The site on this helix-turn-helix transcriptional regulator from Bacillota posed a mixed chemical problem. Its helices presented the charges of R12, K18 and K47 alongside the larger nonpolar surfaces of Y17, M21 and Y51, while G22, G24 and G53 offered little but backbone. The binder was an antibody Fv, numbered sequentially along each chain; below, its residues are labelled VH or VL and unlabelled residues are the target's. All structures and binding outcomes were predictions, with no experimental measurements behind them.

Target sequence: MYERYAALRDERKLTNYKVAMGTGITKSTFSDWKKGRSNPKTDKLMKIANYLGVSLEELVNEEVKTG

Starting design: VH: QVQLVESGGGLIQPGGSLRLSCAVSGFTISKYLMTWVRQAPGKGLEWVSVIFQYGLTTYADSVVGRFTISRDNSKNTLYLQMNSLRAEDTAVYYCASTPRPGPAGLPLEYWGQGTLVTVSS VL: DIQMTQSPSTLSASVGDRVTITCRASQSIENDLAWYQQKPGKAPKLLIYDASTLQSGVPSRFSGSGSGTEFTLTISSLQPDDFATYYCQQGFFGLRYTFGQGTKVDIK

Structure prediction before any mutation:
Amino acid sequence: MYERYAALRDERKLTNYKVAMGTGITKSTFSDWKKGRSNPKTDKLMKIANYLGVSLEELVNEEVKTG
Amino acid sequence: QVQLVESGGGLIQPGGSLRLSCAVSGFTISKYLMTWVRQAPGKGLEWVSVIFQYGLTTYADSVVGRFTISRDNSKNTLYLQMNSLRAEDTAVYYCASTPRPGPAGLPLEYWGQGTLVTVSS
Amino acid sequence: DIQMTQSPSTLSASVGDRVTITCRASQSIENDLAWYQQKPGKAPKLLIYDASTLQSGVPSRFSGSGSGTEFTLTISSLQPDDFATYYCQQGFFGLRYTFGQGTKVDIK
């Protein structure tokens, strides 16, 4: 999950800092996610997905293939 | 060839309402951020609003609560609903976009020709 | 909001001059800065994005530099087509965007 997020983030030339500031989600949420301590809750994942311009499914799936 | 065409501008009294349209051809608006930027006569550029791919919207403080950005993906058309218009809303309104998937920077590569809104008492 | 301040507000220059326009951000915006040219009665035209990347079709006499809070647009040898107003724009957090107030480049 975090690896998929990080790929989408990096493709858009963003940092965890920018995403945190753009979504209003705390920096500790991203630190805990990166270190594998916890995943963000669904409401936070929706905010991140909307900010990145992707669907929630696209954010949480390890791989999304196009036909 | 990319083309953005604004319409719906005109003369309106203070307190009135107006809806602007931006018809887009050459790309699919649902895949990118879409933006309204305005310019009062003889003044600089002012960002008004942006709509994200999945419906997140943001507004400048000067218009929040009065203006609503929206789109109709089936018509490939962006809208700006303007309510409670004031004299200071008098401007040329541009729609603009970038072929980027994300919000960072938002360099506006494509612009329409603009539509004039005049709010006079 | 992040404020963008351009200087000068107006400058006079001759064809062939090197022209430098400065844009300062009220806080770091890394390289999330764009430059636009606008001529009277026309929509703005994107010149430079990501602070220093030249937009396709823009003459190489235009260049951008800087990062963080200080940015420069340079026209190495001013041409008649370059008399216009120039704007910088930031979009660092991606939710709210700001333009500088503009710099008018006049003949002489």

Round 1 combined VL E30->Q, F93->E and L95->S. VL E30 had formed a salt bridge with K18, VL F93 had lain against M21 and hydrogen-bonded to Y51 through its backbone, and VL L95 had covered G22 and Y51. Predicted affinity was far lower than for the running best, then the starting design. No reliable pose emerged, plausibly because a charge pair and two hydrophobic side chains were removed together.

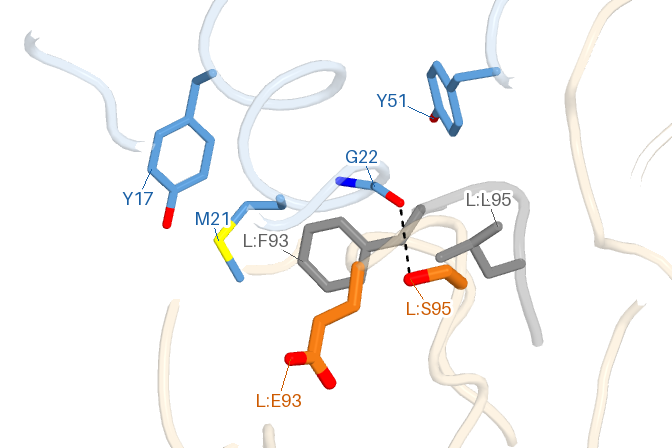
VL F93->E and L95->S near Y17, M21, G22 and Y51, with old side chains gray, new ones orange and target residues blue. The close-ups each come from a single predicted structure, whose polar contacts are dashed; the text follows the consensus of the predictions, so the two can differ.

Round 2 introduced VH F52->L, VH L56->I and VL E30->M, whose original residues had met Y51, N50 and K18, respectively. In comparison to the running best, this binder showed a loss of predicted affinity. Its placement was uncertain, but the missing aromatic ring or the missing carboxylate could have been responsible.

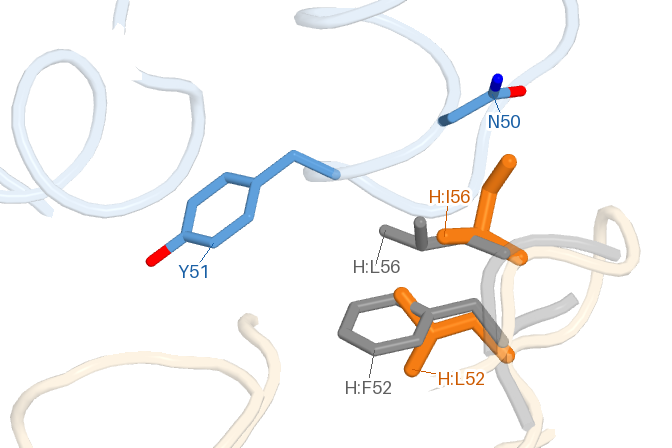
VH F52->L and L56->I near N50 and Y51, overlaid on the earlier pose.

Round 3 tested VH Y54->F, VH L56->M and VL D32->S. VH Y54 had stretched along the G53–S55 loop, VH L56 had touched N50, and VL D32 had paired with K18. For this set, modelled binding was lower. The complex was not dependably defined, although serine could not have replaced the charge facing K18.

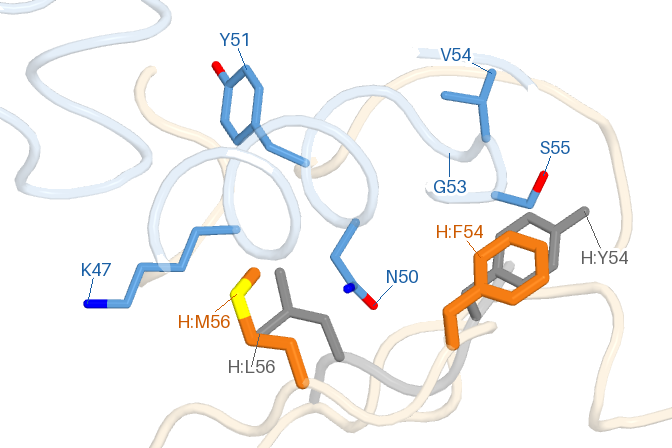
VH Y54->F and L56->M near K47, N50, Y51 and G53–S55.

Round 4 paired VH Y54->H and L56->F, at the same loop and N50 contacts, with VH G102->A, where glycine had only grazed R12. The variant had much lower predicted affinity than the running best. With no trustworthy pose, reduced coverage of the loop or crowding near N50 remained conjectures.

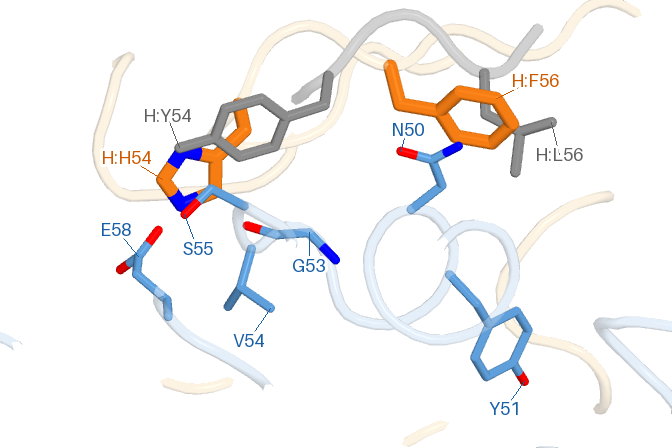
VH Y54->H and L56->F near N50, Y51, G53–S55 and E58.

Round 5 comprised VH Q53->E, VL F92->I and VL G94->K. VH Q53 had rested on G53, VL F92 had leaned on Y17 and K18, and VL G94 had scarcely reached Y51. Relative to the running best, this binder gained predicted affinity, and all three mutations were carried forward.

The pose shifted. VL K94 formed backbone-to-backbone hydrogen bonds with M21 and G22 and lay against G24, VL I92 met Y51, and VH E53 only brushed G53. VH F52 moved from Y51 to N50, the VH Y54 backbone bonded to N50, and VH L56 reached K47, while VH P101 left R12 and VH A104 left L14. Pairing with exposed backbone at the helix end may have driven the gain, though no mutation was isolated.

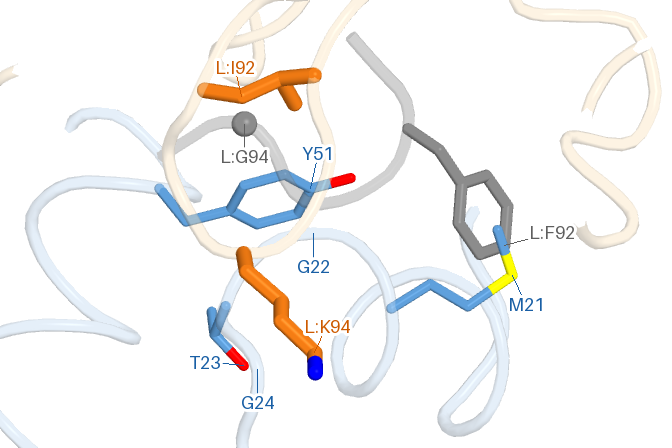
VL G94->K and F92->I near M21–G24 and Y51, with the old binder overlaid on the new pose.

Round 6 made VH Y54->L, VL F93->I and VL K94->R. These positions had engaged N50 and G53–S55, M21, and M21, G22 and G24, respectively. Computed binding fell sharply, and the variant could not be placed with confidence. Two flat rings had become branched side chains, which perhaps fitted these surfaces less closely.

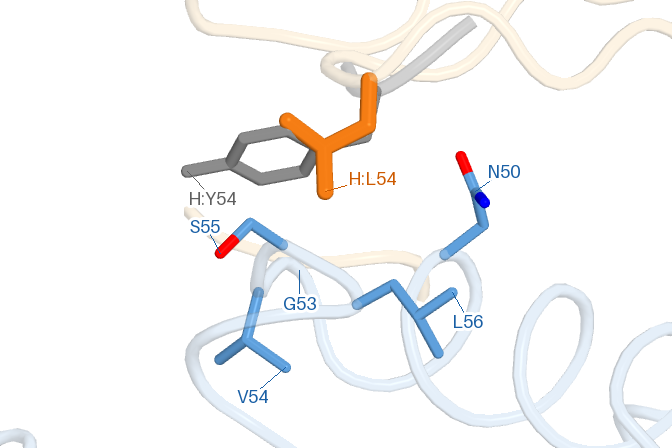
VH Y54->L near target N50 and G53–L56, overlaid on the earlier pose.

Round 7 brought together VH F52->L, VH A104->G and VL D32->E. VH F52 had touched N50, VH A104 had nestled against Y51 with a hydrogen bond between their backbones, and VL D32 had bridged to K18. Predicted affinity was far below that of the running best. No pose was secure; glycine may have loosened CDR-H3, and the longer acid may have been misaligned with K18.

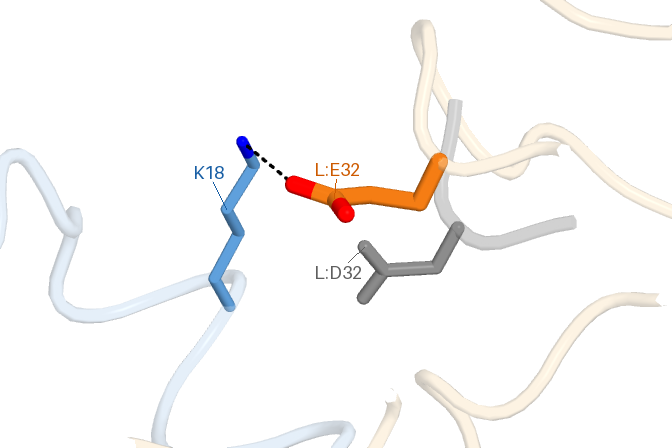
VL D32->E beside K18.

Round 8 examined VH G55->N, VH P103->W and VL F93->W. The VH G55 backbone had bonded to N50, VH P103 had contacted R12, L14 and Y51, and VL F93 had covered M21. Against the running best, this binder showed a large loss of predicted affinity. Its geometry was unresolved, but every mutation added bulk, and replacing glycine and proline could have reshaped two loops.

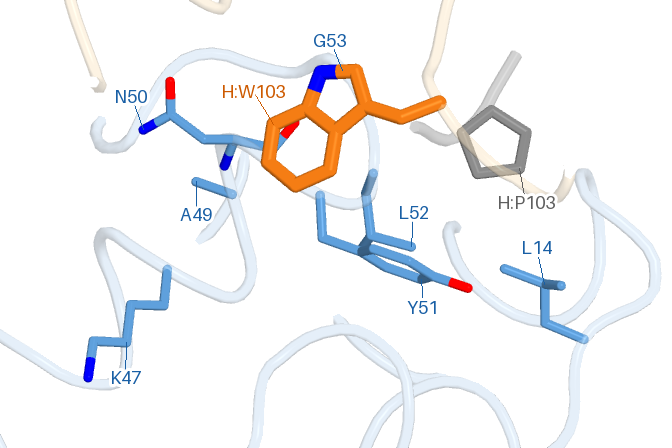
VH P103->W near L14, K47 and A49–G53, overlaid on the earlier pose.

Round 9 applied VH F52->N, VH A104->M and VL S28->Y. The first two positions had contacted N50 and Y51, respectively, and VL S28 had skimmed Y17 and M21. For this combination, modelled binding was much lower, with no credible pose. Methionine possibly obstructed the close backbone approach to Y51, while asparagine gave up aromatic packing.

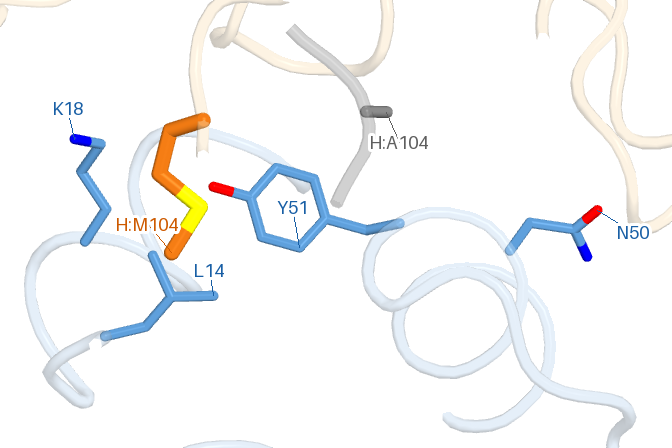
VH A104->M near L14, K18, N50 and Y51, overlaid on the earlier pose.

Round 10 joined VH P103->R with VL F93->D and K94->L. VH P103 had sat among R12, L14 and Y51, VL F93 on M21, and VL K94 along M21, G22 and G24. The variant had far lower computed affinity than the running best. Its contacts could not be assigned, but a cation near R12 and a carboxylate against methionine both seemed poor matches.

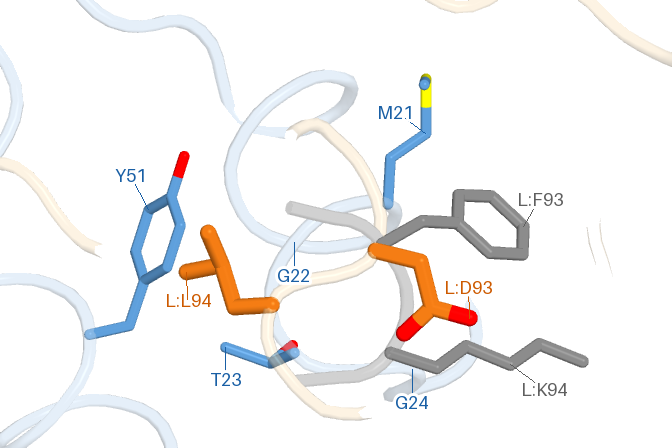
VL K94->L and F93->D near M21–G24 and Y51, overlaid on the earlier pose.

Round 11 consisted of VH A104->F, VL E30->W and VL L95->I. VH A104 had adjoined Y51, VL E30 had rested on Y17, and VL L95 had contacted T23 and K47 while pairing with the G22 backbone. Compared with the running best, the binder suffered a steep loss of predicted affinity. No convincing pose was found; the large rings may have crowded the interface, or branching near the backbone may have disturbed the G22 bond.

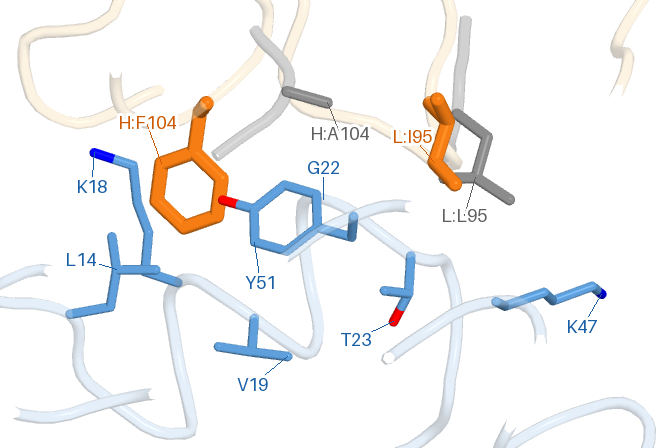
VH A104->F and VL L95->I near L14, K18, V19, G22, T23, K47 and Y51, overlaid on the earlier pose.

Round 12 made VH I29->V in CDR-H1 and VH T98->S in CDR-H3, where neither residue had steadily touched the target. For this pair, predicted binding was higher, and both were retained. The new residues also stayed clear of the target, but VH R100 now hydrogen-bonded to the backbones of N50 and Y51, while VH P103 lost its contacts with R12, L14 and Y51. The smaller side chains may have let CDR-H3 resettle, bringing arginine donors to carbonyls at the helix end.

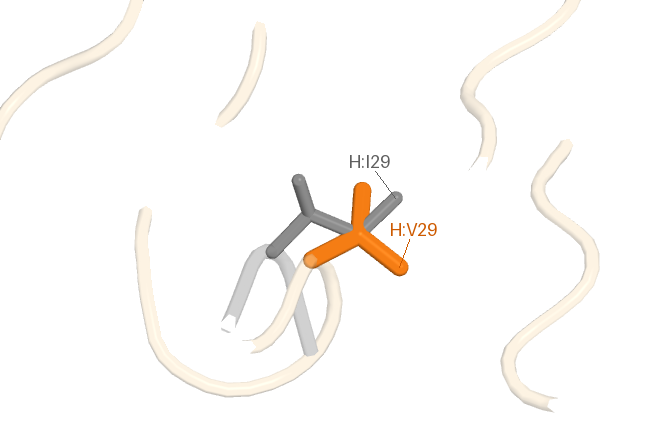
VH I29->V, with no target residue close enough to draw.

Round 13 tested VH L33->I, VH E109->D and VL R96->K, all at positions without persistent target contact. The variant had lower predicted affinity than the running best. The new side chains made no lasting contact either, yet VH R100 lost its bonds to N50 and Y51, and VH P103 settled on Y51 and L52. That indirect exchange of hydrogen bonds for packing was probably unfavorable.

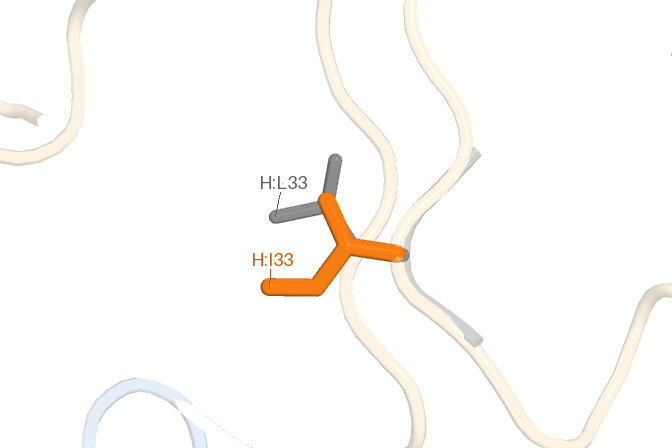
VH L33->I, with no target residue within drawing range.

Round 14 again used VH E109->D and VL R96->K, now with VH P99->K, where proline had likewise made no steady contact. In comparison to the running best, this binder showed a gain in predicted affinity, and all three were kept. None engaged the target consistently, but the backbones of VH G55 and A104 gained hydrogen bonds to N50 and Y51, respectively, and VH L106 packed against Y51. Removing proline may have relaxed CDR-H3. The contrast with round 13 pointed to a benefit from VH K99, a cost from VH I33, or both.

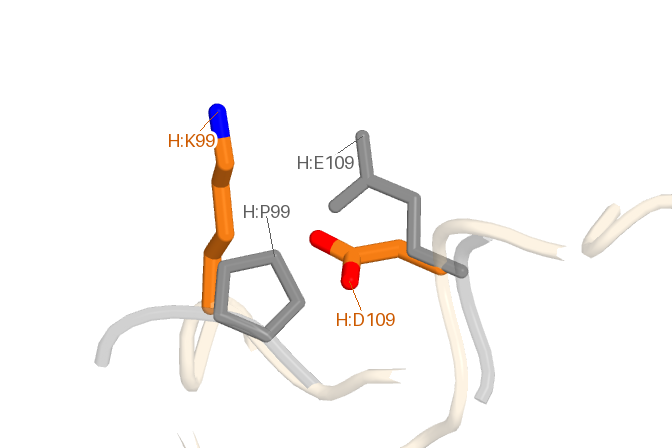
VH P99->K and E109->D, with no target residue near enough to show.

Round 15 combined VH E53->V, R100->P and L106->V. VH E53 had lightly touched N50 and G53, VH R100 had bonded to the N50 and Y51 backbones, and VH L106 had covered Y51. For this set, modelled binding was far lower. VH V53 rested on G53, but VH P100 merely grazed L52 and G53, and VH V106 made no steady contact. VH A104 lost K18 and its bond to Y51, and the VL E30–K18 salt bridge broke. New packing by VH P101 on Y51, VH P103 on K13 and VL I92 on G22 apparently could not compensate. Proline's inability to donate hydrogen bonds and valine's shorter reach were likely contributors.

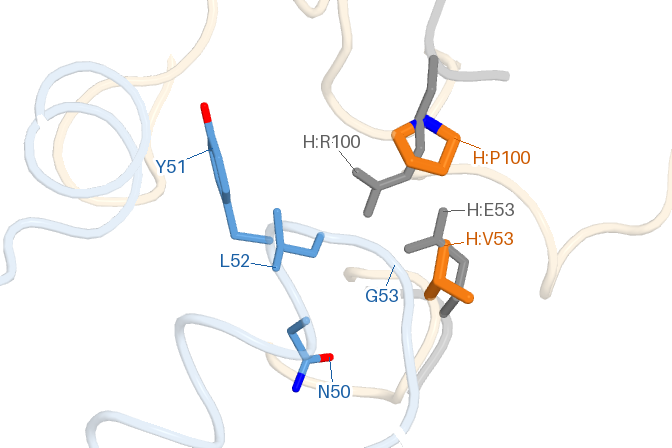
VH R100->P and E53->V near N50–G53.

The best design overall came from round 14. It carried VH I29->V, Q53->E, T98->S, P99->K and E109->D with VL F92->I, G94->K and R96->K, had a confidently modelled interface, and was predicted to bind far better than the start.

Final design: VH: QVQLVESGGGLIQPGGSLRLSCAVSGFTVSKYLMTWVRQAPGKGLEWVSVIFEYGLTTYADSVVGRFTISRDNSKNTLYLQMNSLRAEDTAVYYCASSKRPGPAGLPLDYWGQGTLVTVSS VL: DIQMTQSPSTLSASVGDRVTITCRASQSIENDLAWYQQKPGKAPKLLIYDASTLQSGVPSRFSGSGSGTEFTLTISSLQPDDFATYYCQQGIFKLKYTFGQGTKVDIK

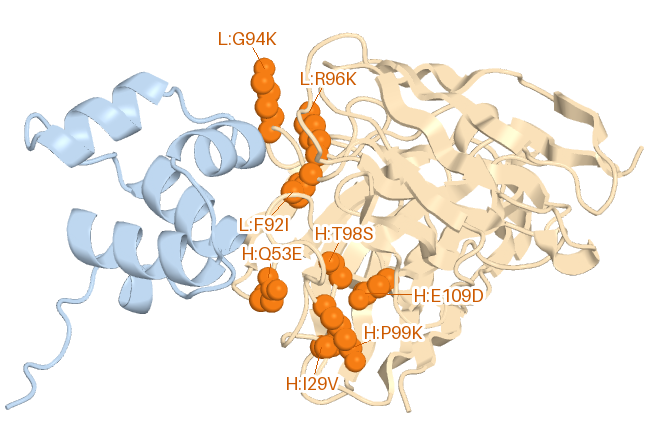
The final complex, with the target pale blue, the binder pale orange and side chains differing from the start as orange spheres.

The predictions favored a binder that hydrogen-bonded to two helix ends. At N50 and Y51, this meant the arginine donors of VH R100, the backbone of VH Y54–L56, and a small alanine at VH 104. At M21 and G22, it meant the backbone of VL K94 and L95. Hydrophobic side chains surrounded these bonds: VH F52, VH L106 and VL I92 on Y51, VH Y54 along G53–S55, VL F93 on M21, and VH L56 and VL L95 against K47. K18 was matched by the acids VL E30 and D32, with a hydrogen bond from VL N31.

The predictions disfavored variants that removed those acids, replaced the contacting rings at VH 52, VH 54 or VL 93, resized VH A104, or gave up VH R100. Because mutations always came in groups, these were patterns rather than isolated effects. Changes away from the target could help or harm, apparently by altering how CDR-H3 met N50 and Y51.